# Nanobody design against antibiotic biosynthesis monooxygenase

Target, antibiotic biosynthesis monooxygenase: MFIVHVDFDVAPQDRPHALAVLRMEVEDVRALPGCRSFAPYPDPANPSRISIVHEWETTEAFAAYAASEAFARSGEELRPLMTAPPSSRRFDATLIEDRA

Starting nanobody, numbered sequentially along the chain: QVQLQESGGGLVQAGGSLRLSCAASGSISSFILMGWYRQAPGKEREFVATISRGGRTVYADSVKGRFTISRDNAKNTVYLQMNSLKPEDTAVYYCAVRQLRGGSYYGGKRYWGQGTQVTVSS

Predicted complex (target, then binder):
Amino acid sequence: MFIVHVDFDVAPQDRPHALAVLRMEVEDVRALPGCRSFAPYPDPANPSRISIVHEWETTEAFAAYAASEAFARSGEELRPLMTAPPSSRRFDATLIEDRA
Amino acid sequence: QVQLQESGGGLVQAGGSLRLSCAASGSISSFILMGWYRQAPGKEREFVATISRGGRTVYADSVKGRFTISRDNAKNTVYLQMNSLKPEDTAVYYCAVRQLRGGSYYGGKRYWGQGTQVTVSS
């Protein structure tokens, strides 16, 4: 399983706008082949921070998303709001346990 | 420099409609985002609606379904159609654009218009 954590900052007054952009893409991204989850979050302790956690069956599925129109459109709308380049941490992971 | 000229504000009764216009100096195809913000007395300026260069629109939850943003490239103009207006929509409405500068990939320069007053009476 391929996991990606994306983190970036916007001016605090721009965060509602950035989240609105991401909400518009959520259903389309979750419908892409091999997408297991795609979840944007505001950081409650840092009013500038948005985090996106997404999970893919394969690195190829993630690469197809990164080449998609949904990715390109979100990037065009989000990059002007970002105060610095985003960070992207990527993991090759095996599910060990799924318990409540 | 980028110059923005808003028009179309005014006084209207609740339930009414207004159409705001924003004429830009230069081709609007050079702007990566164009949009409308508003500021009520004693409050911070807030996002209302944006339209991207590709035509994708984004709305604040408070106006979704009532307001429509659009653009006319031939006239270099962005519009905000405001329907079903409420007293809480009373504010100064600002046109804004964002343009990437100097090859910067992030933090595009934001330019503001002078604002147009919208007043919705109950």

All structures and binding changes here are computed predictions, and none has been checked by experiment.

## 1. R56K

The template, meaning the best design so far, begins as the starting nanobody. Its CDR2 residue R56 forms a salt bridge with target E25 and touches M24, E77 and the like-charged R73. Can lysine do the same job?

The replacement is predicted to be deleterious. K56 keeps E25 and E77 but leaves M24 and R73, and binder G107 loses a backbone hydrogen bond to target R79. Keeping the charge is apparently not enough.

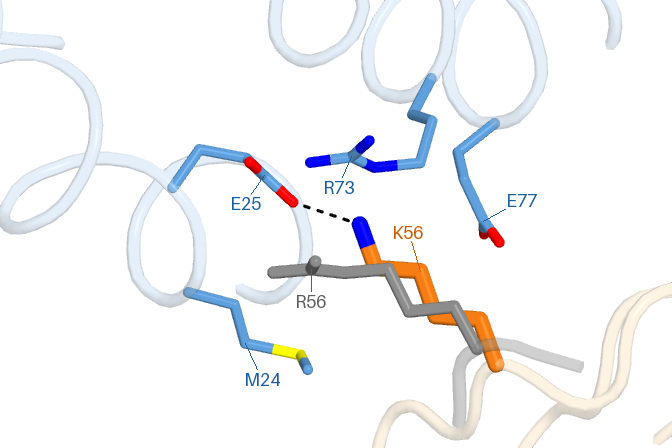
R56K beside target M24, E25, R73 and E77, with the old side chain gray, the new one orange and target residues blue. Dashes in these pictures mark polar contacts in a single prediction; a bond that most other predictions lack is treated as absent in the text.

## 2. L33F and G108Y

L33 in CDR1 rests against target E77 and P80, while G108 in CDR3 grazes P80. What happens when both become aromatic?

The prediction for this pair is deleterious. F33 trades target P80 for H17, Y108 settles against P80, and G107 loses its bond to R79. Either ring could be responsible.

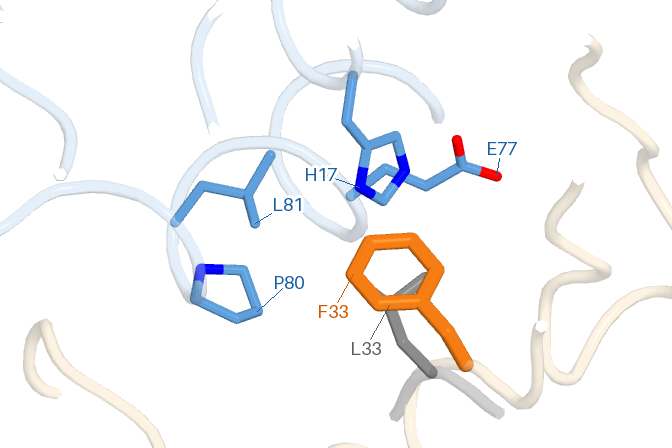
L33F with target H17, E77, P80 and L81.

## 3. T57I and R98K

T57 in CDR2 only brushes target M24. R98 in CDR3 pairs with target D14, hydrogen-bonds to the P80 backbone and lies against L81. How do isoleucine and lysine fare here?

Together they are predicted to be deleterious. I57 remains peripheral, while K98 holds P80 but loses D14 and L81, perhaps because lysine is shorter. G107 again loses its bond to R79.

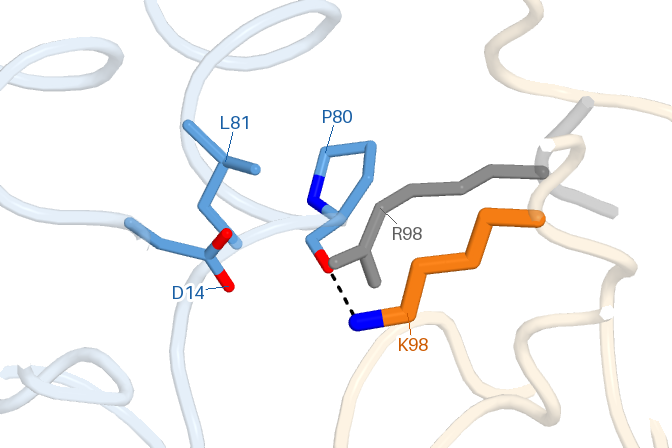
R98K with target D14, P80 and L81.

## 4. G108W

G108 makes only glancing contact with target P80. What does tryptophan do in its place?

A deleterious effect is predicted. W108 packs against P80, but binder I32 loses that proline and G107 loses its bond to R79. The large ring probably crowds out its neighbours.

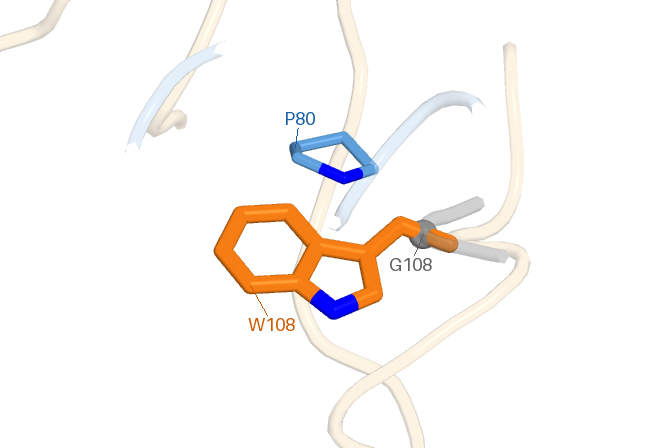
G108W next to target P80.

## 5. G54D and V58F

In CDR2, G54 skims target E76, and V58 sits on A20, V21 and M24. What follows from adding an acid and a ring?

This variant is predicted to be neutral, so the template stays. F58 keeps the valine's partners and adds E77, and binder Y37 gains a hydrogen bond to target D14. Repulsion between D54 and target E76 and E77 may offset these gains.

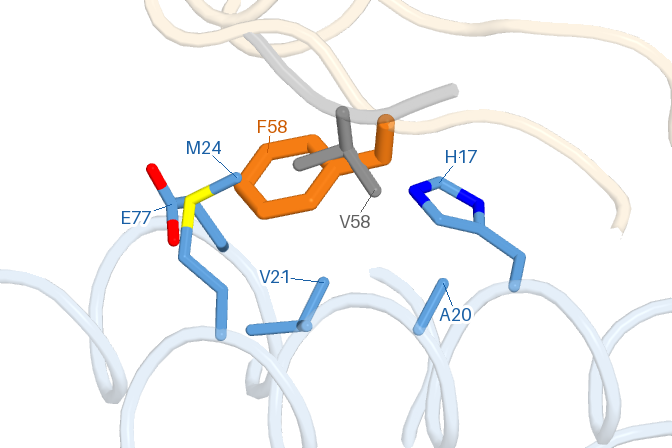
V58F among target H17, A20, V21, M24 and E77.

## 6. Y106A and G107Y

In CDR3, Y106 covers target R79, M82, A84, P85 and P86, while G107 bonds backbone to backbone with R79 and M82. Can the tyrosine move one position along?

The move is predicted to be strongly deleterious. A106 makes no lasting contact. Y107 takes over much of the patch but misses P86 and lacks the glycine's hydrogen bonds. Although binder Y37 gains a bond to target D14, the ring's exact placement seems to matter more.

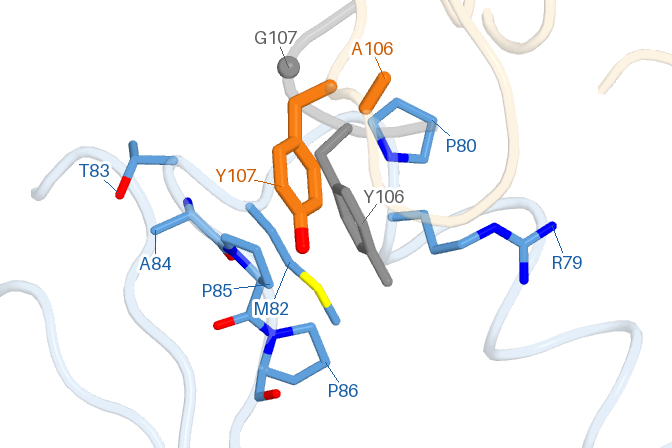
Y106A and G107Y along target R79, P80 and M82 through P86.

## 7. I32L and T50Q

I32 in CDR1 leans on target P80, and T50 in CDR2 both touches and hydrogen-bonds to H17. How do leucine and glutamine compare?

The pair comes out as deleterious in the prediction. Q50 preserves the hold on target H17, which binder Y37 now bonds to as well. L32 leaves P80 and scarcely reaches E76, a plausible but unisolated cause.

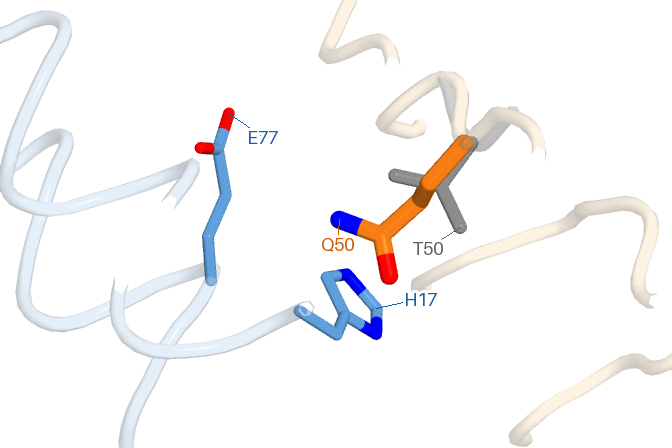
T50Q near target H17 and E77.

## 8. I32T and R56N

I32 contacts target P80, and R56 spans M24, E25, R73 and E77. What if both become small and polar?

The predicted effect is neutral, and neither replacement is kept. T32 still touches P80, while N56 touches only R73. Relief of repulsion from R73, plus new contacts from binder S52 and the G54 backbone to target E76, may compensate for the lost salt bridge.

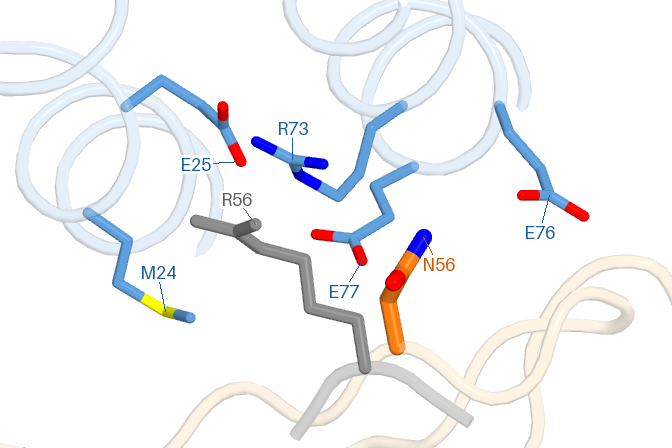
R56N with target M24, E25, R73, E76 and E77.

## 9. G107N

G107 meets target R79 and M82 through backbone hydrogen bonds. What does an asparagine side chain change?

G107N is predicted to be beneficial and joins the template. N107 gives up the R79 bond, keeps the M82 bond and packs against T83. A modest polar side chain seems to suit this target loop, extending contact while the backbones stay paired.

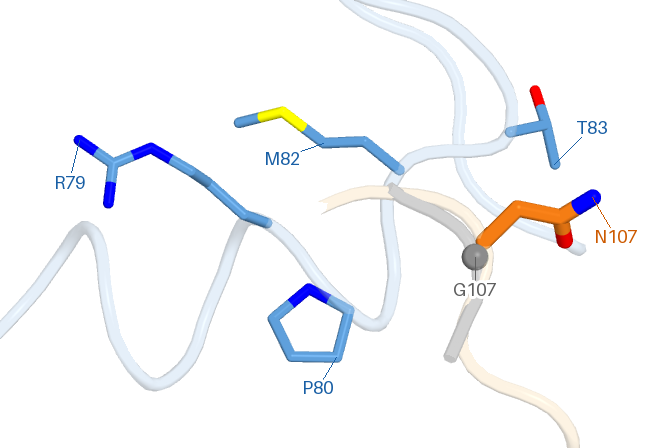
G107N beside target R79, P80, M82 and T83.

## 10. Y106Q

In the new template, Y106 lies across target R79, M82, P85 and P86. Can glutamine stand in?

The prediction is strongly deleterious. Q106 touches only T83, and gains elsewhere, including a salt bridge from binder R53 to target E76, do not make up the difference. This methionine- and proline-rich patch likely needs a broad, largely nonpolar surface.

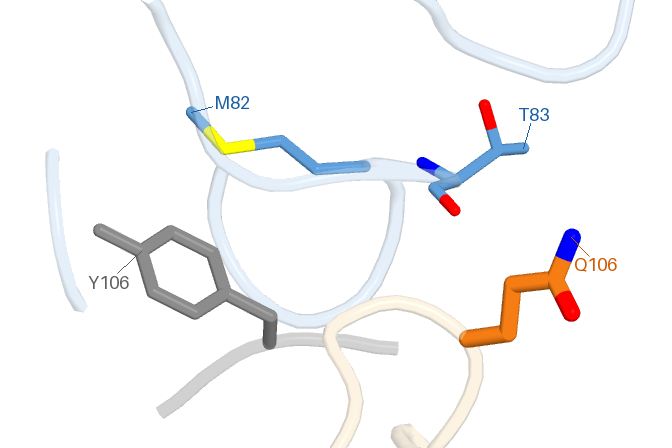
Y106Q near target M82 and T83, with the old binder laid onto the new pose.

## 11. R98K and Y106G

R98 engages target D14, P80 and L81, and Y106 covers R79, M82, P85 and P86. How does the interface respond to lysine and glycine?

A strongly deleterious change is predicted. K98 retains only P80. G106 bonds to the M82 backbone and binder Y105 moves onto the vacated patch, but N107 loses target M82 and T83, and G108 loses a backbone bond to P80. As in variant 6, a neighbouring tyrosine appears to be a poor substitute.

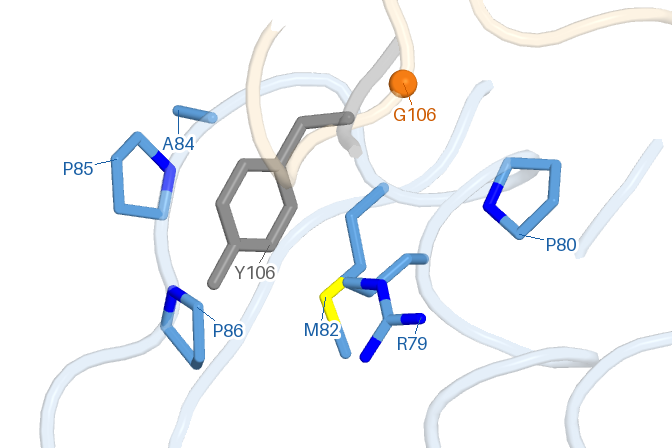
Y106G with target R79, P80, M82, A84, P85 and P86.

## 12. R56L and N107S

R56 pairs with target E25 and touches M24 and E77, while N107 holds M82 and T83. What do leucine and serine bring?

Their combined effect is predicted to be deleterious. L56 lies against H17, M24 and E77, and S107 has no stable partner. The nanobody shifts, with its F47 and T50 losing packing on target H17 and its L33 moving in. The cost cannot be assigned to either replacement.

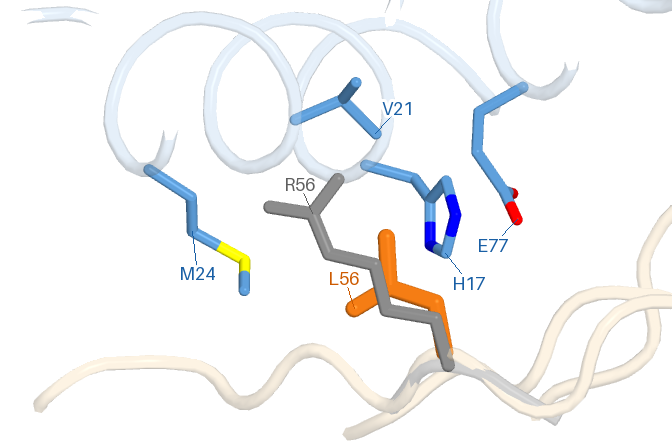
R56L with target H17, V21, M24 and E77, the old binder being laid onto the new pose.

## 13. N107F

N107 bonds to the backbone of target M82 and rests on T83. How does phenylalanine fare there?

It is predicted to be deleterious. F107 makes the same contacts, so they do not explain the result. A large hydrophobic ring may simply suit the polar T83 less well.

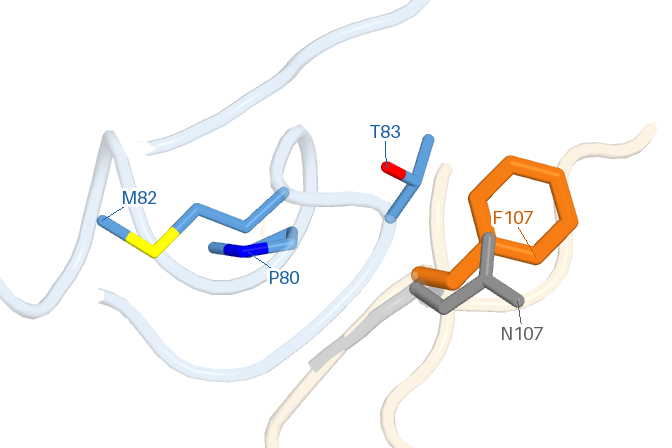
N107F beside target P80, M82 and T83.

## 14. R98Y

R98 links target D14 with P80 and L81. Can tyrosine fill this role?

The predicted outcome is deleterious. Y98 packs on P80 and L81 but forms neither the D14 salt bridge nor the P80 hydrogen bond. Binder Y37 bonds to D14 instead, which is probably a weaker substitute for a charge pair.

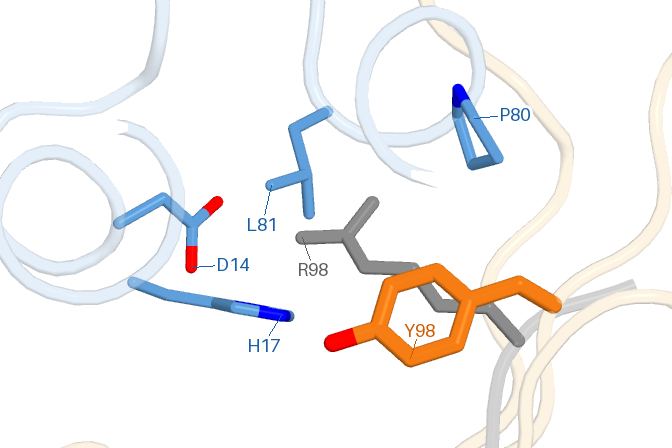
R98Y with target D14, H17, P80 and L81.

## 15. L33Y and G54K

L33 touches target E77 and P80, and G54 has no consistent partner in this template. What do tyrosine and lysine change?

The pair is predicted to be beneficial, and both enter the template. Y33 switches to target H17, and K54 forms a salt bridge with E76. Binder S52 loses its packing on E77, and R98 swaps its P80 hydrogen bond for packing. Positive charge plausibly suits these glutamates, though neither replacement is tested alone.

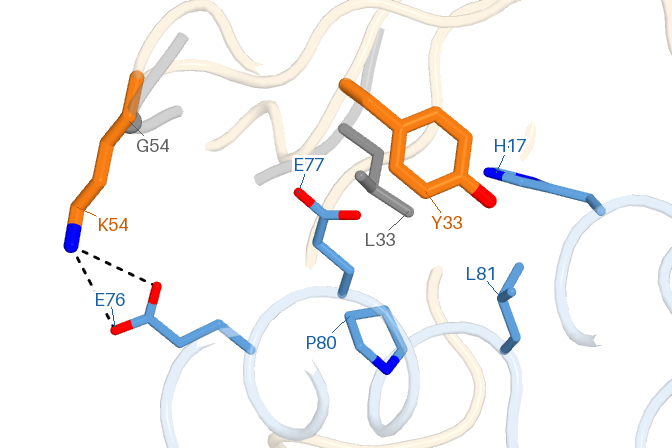
L33Y and G54K with target H17, E76, E77, P80 and L81.

## 16. S52T and Y105P

S52 in CDR2 now just brushes target E77, and Y105 in CDR3 hardly reaches R79 and P80. What happens with threonine and proline?

A beneficial effect is predicted, and both are carried forward. T52 packs against E77 and P105 against R79. The added methyl group may fill a gap, and proline may steady the loop next to Y106, but their contributions are not separated.

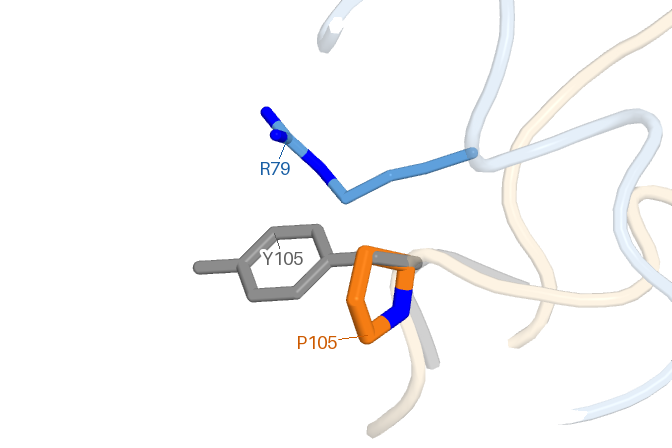
Y105P next to target R79.

## 17. Y59F and G108Y

Y59 in CDR2 grazes target A20, and G108 bonds backbone to backbone with P80. How do phenylalanine and tyrosine fare in this template?

The variant is predicted to be strongly deleterious. F59 stays marginal. Y108 packs on P80 without the glycine's bond, N107 loses its backbone bonds to target P80 and M82, and binder F47 leaves target A20. Despite new P80 contacts from binder Y33 and R98, bulk at 108 probably disrupts the backbone pairing.

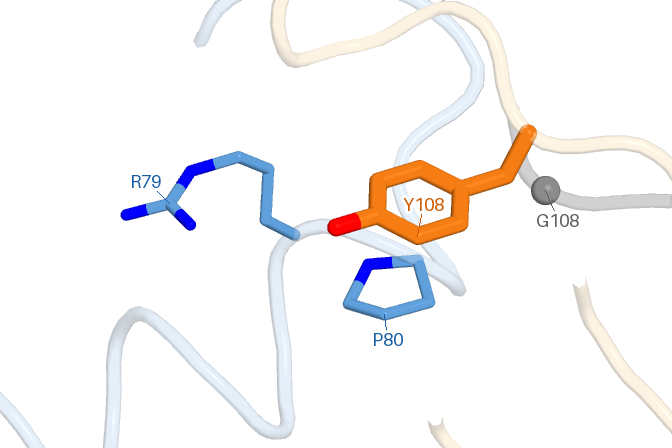
G108Y near target R79 and P80.

## What the predictions favor

The best design overall is variant 16, which carries L33Y, S52T, G54K, Y105P and G107N. It is predicted to bind far better than the starting nanobody, with a confidently modelled interface.

Final sequence: QVQLQESGGGLVQAGGSLRLSCAASGSISSFIYMGWYRQAPGKEREFVATITRKGRTVYADSVKGRFTISRDNAKNTVYLQMNSLKPEDTAVYYCAVRQLRGGSPYNGKRYWGQGTQVTVSS

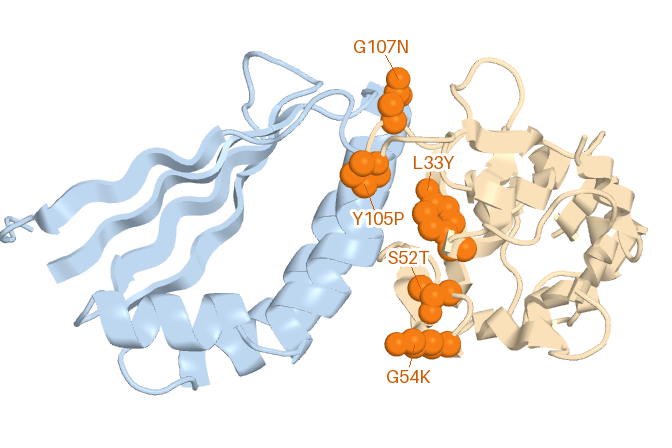
The final complex, with the target pale blue, the binder pale orange and side chains that differ from the start as orange spheres.

Along target R79 to P86, the predictions favor a closely fitted CDR3. It has tyrosine at 106 over M82, P85 and P86, a modest polar asparagine at 107 bonding through its backbone, and glycine at 108 against P80. Binder I32 also rests on P80, and P105 on R79.

Target D14 is best met by arginine at binder position 98, supported by R110 and Y37. Binder Y33, F47 and T50 surround target H17, V58 supplies a nonpolar surface for A20, V21 and M24, and D61 pairs with R23.

Target E25 and E77 are met by binder R56, with the compact T52 also on E77, although N56 is tolerated alongside T32. K54 offers a complementary charge, but its bridge to target E76 does not persist in the final model.

The predictions argue against removing or relocating the binder's Y106, replacing R98 with lysine or tyrosine, swapping R56 for lysine, and placing aromatic rings at 107 or 108.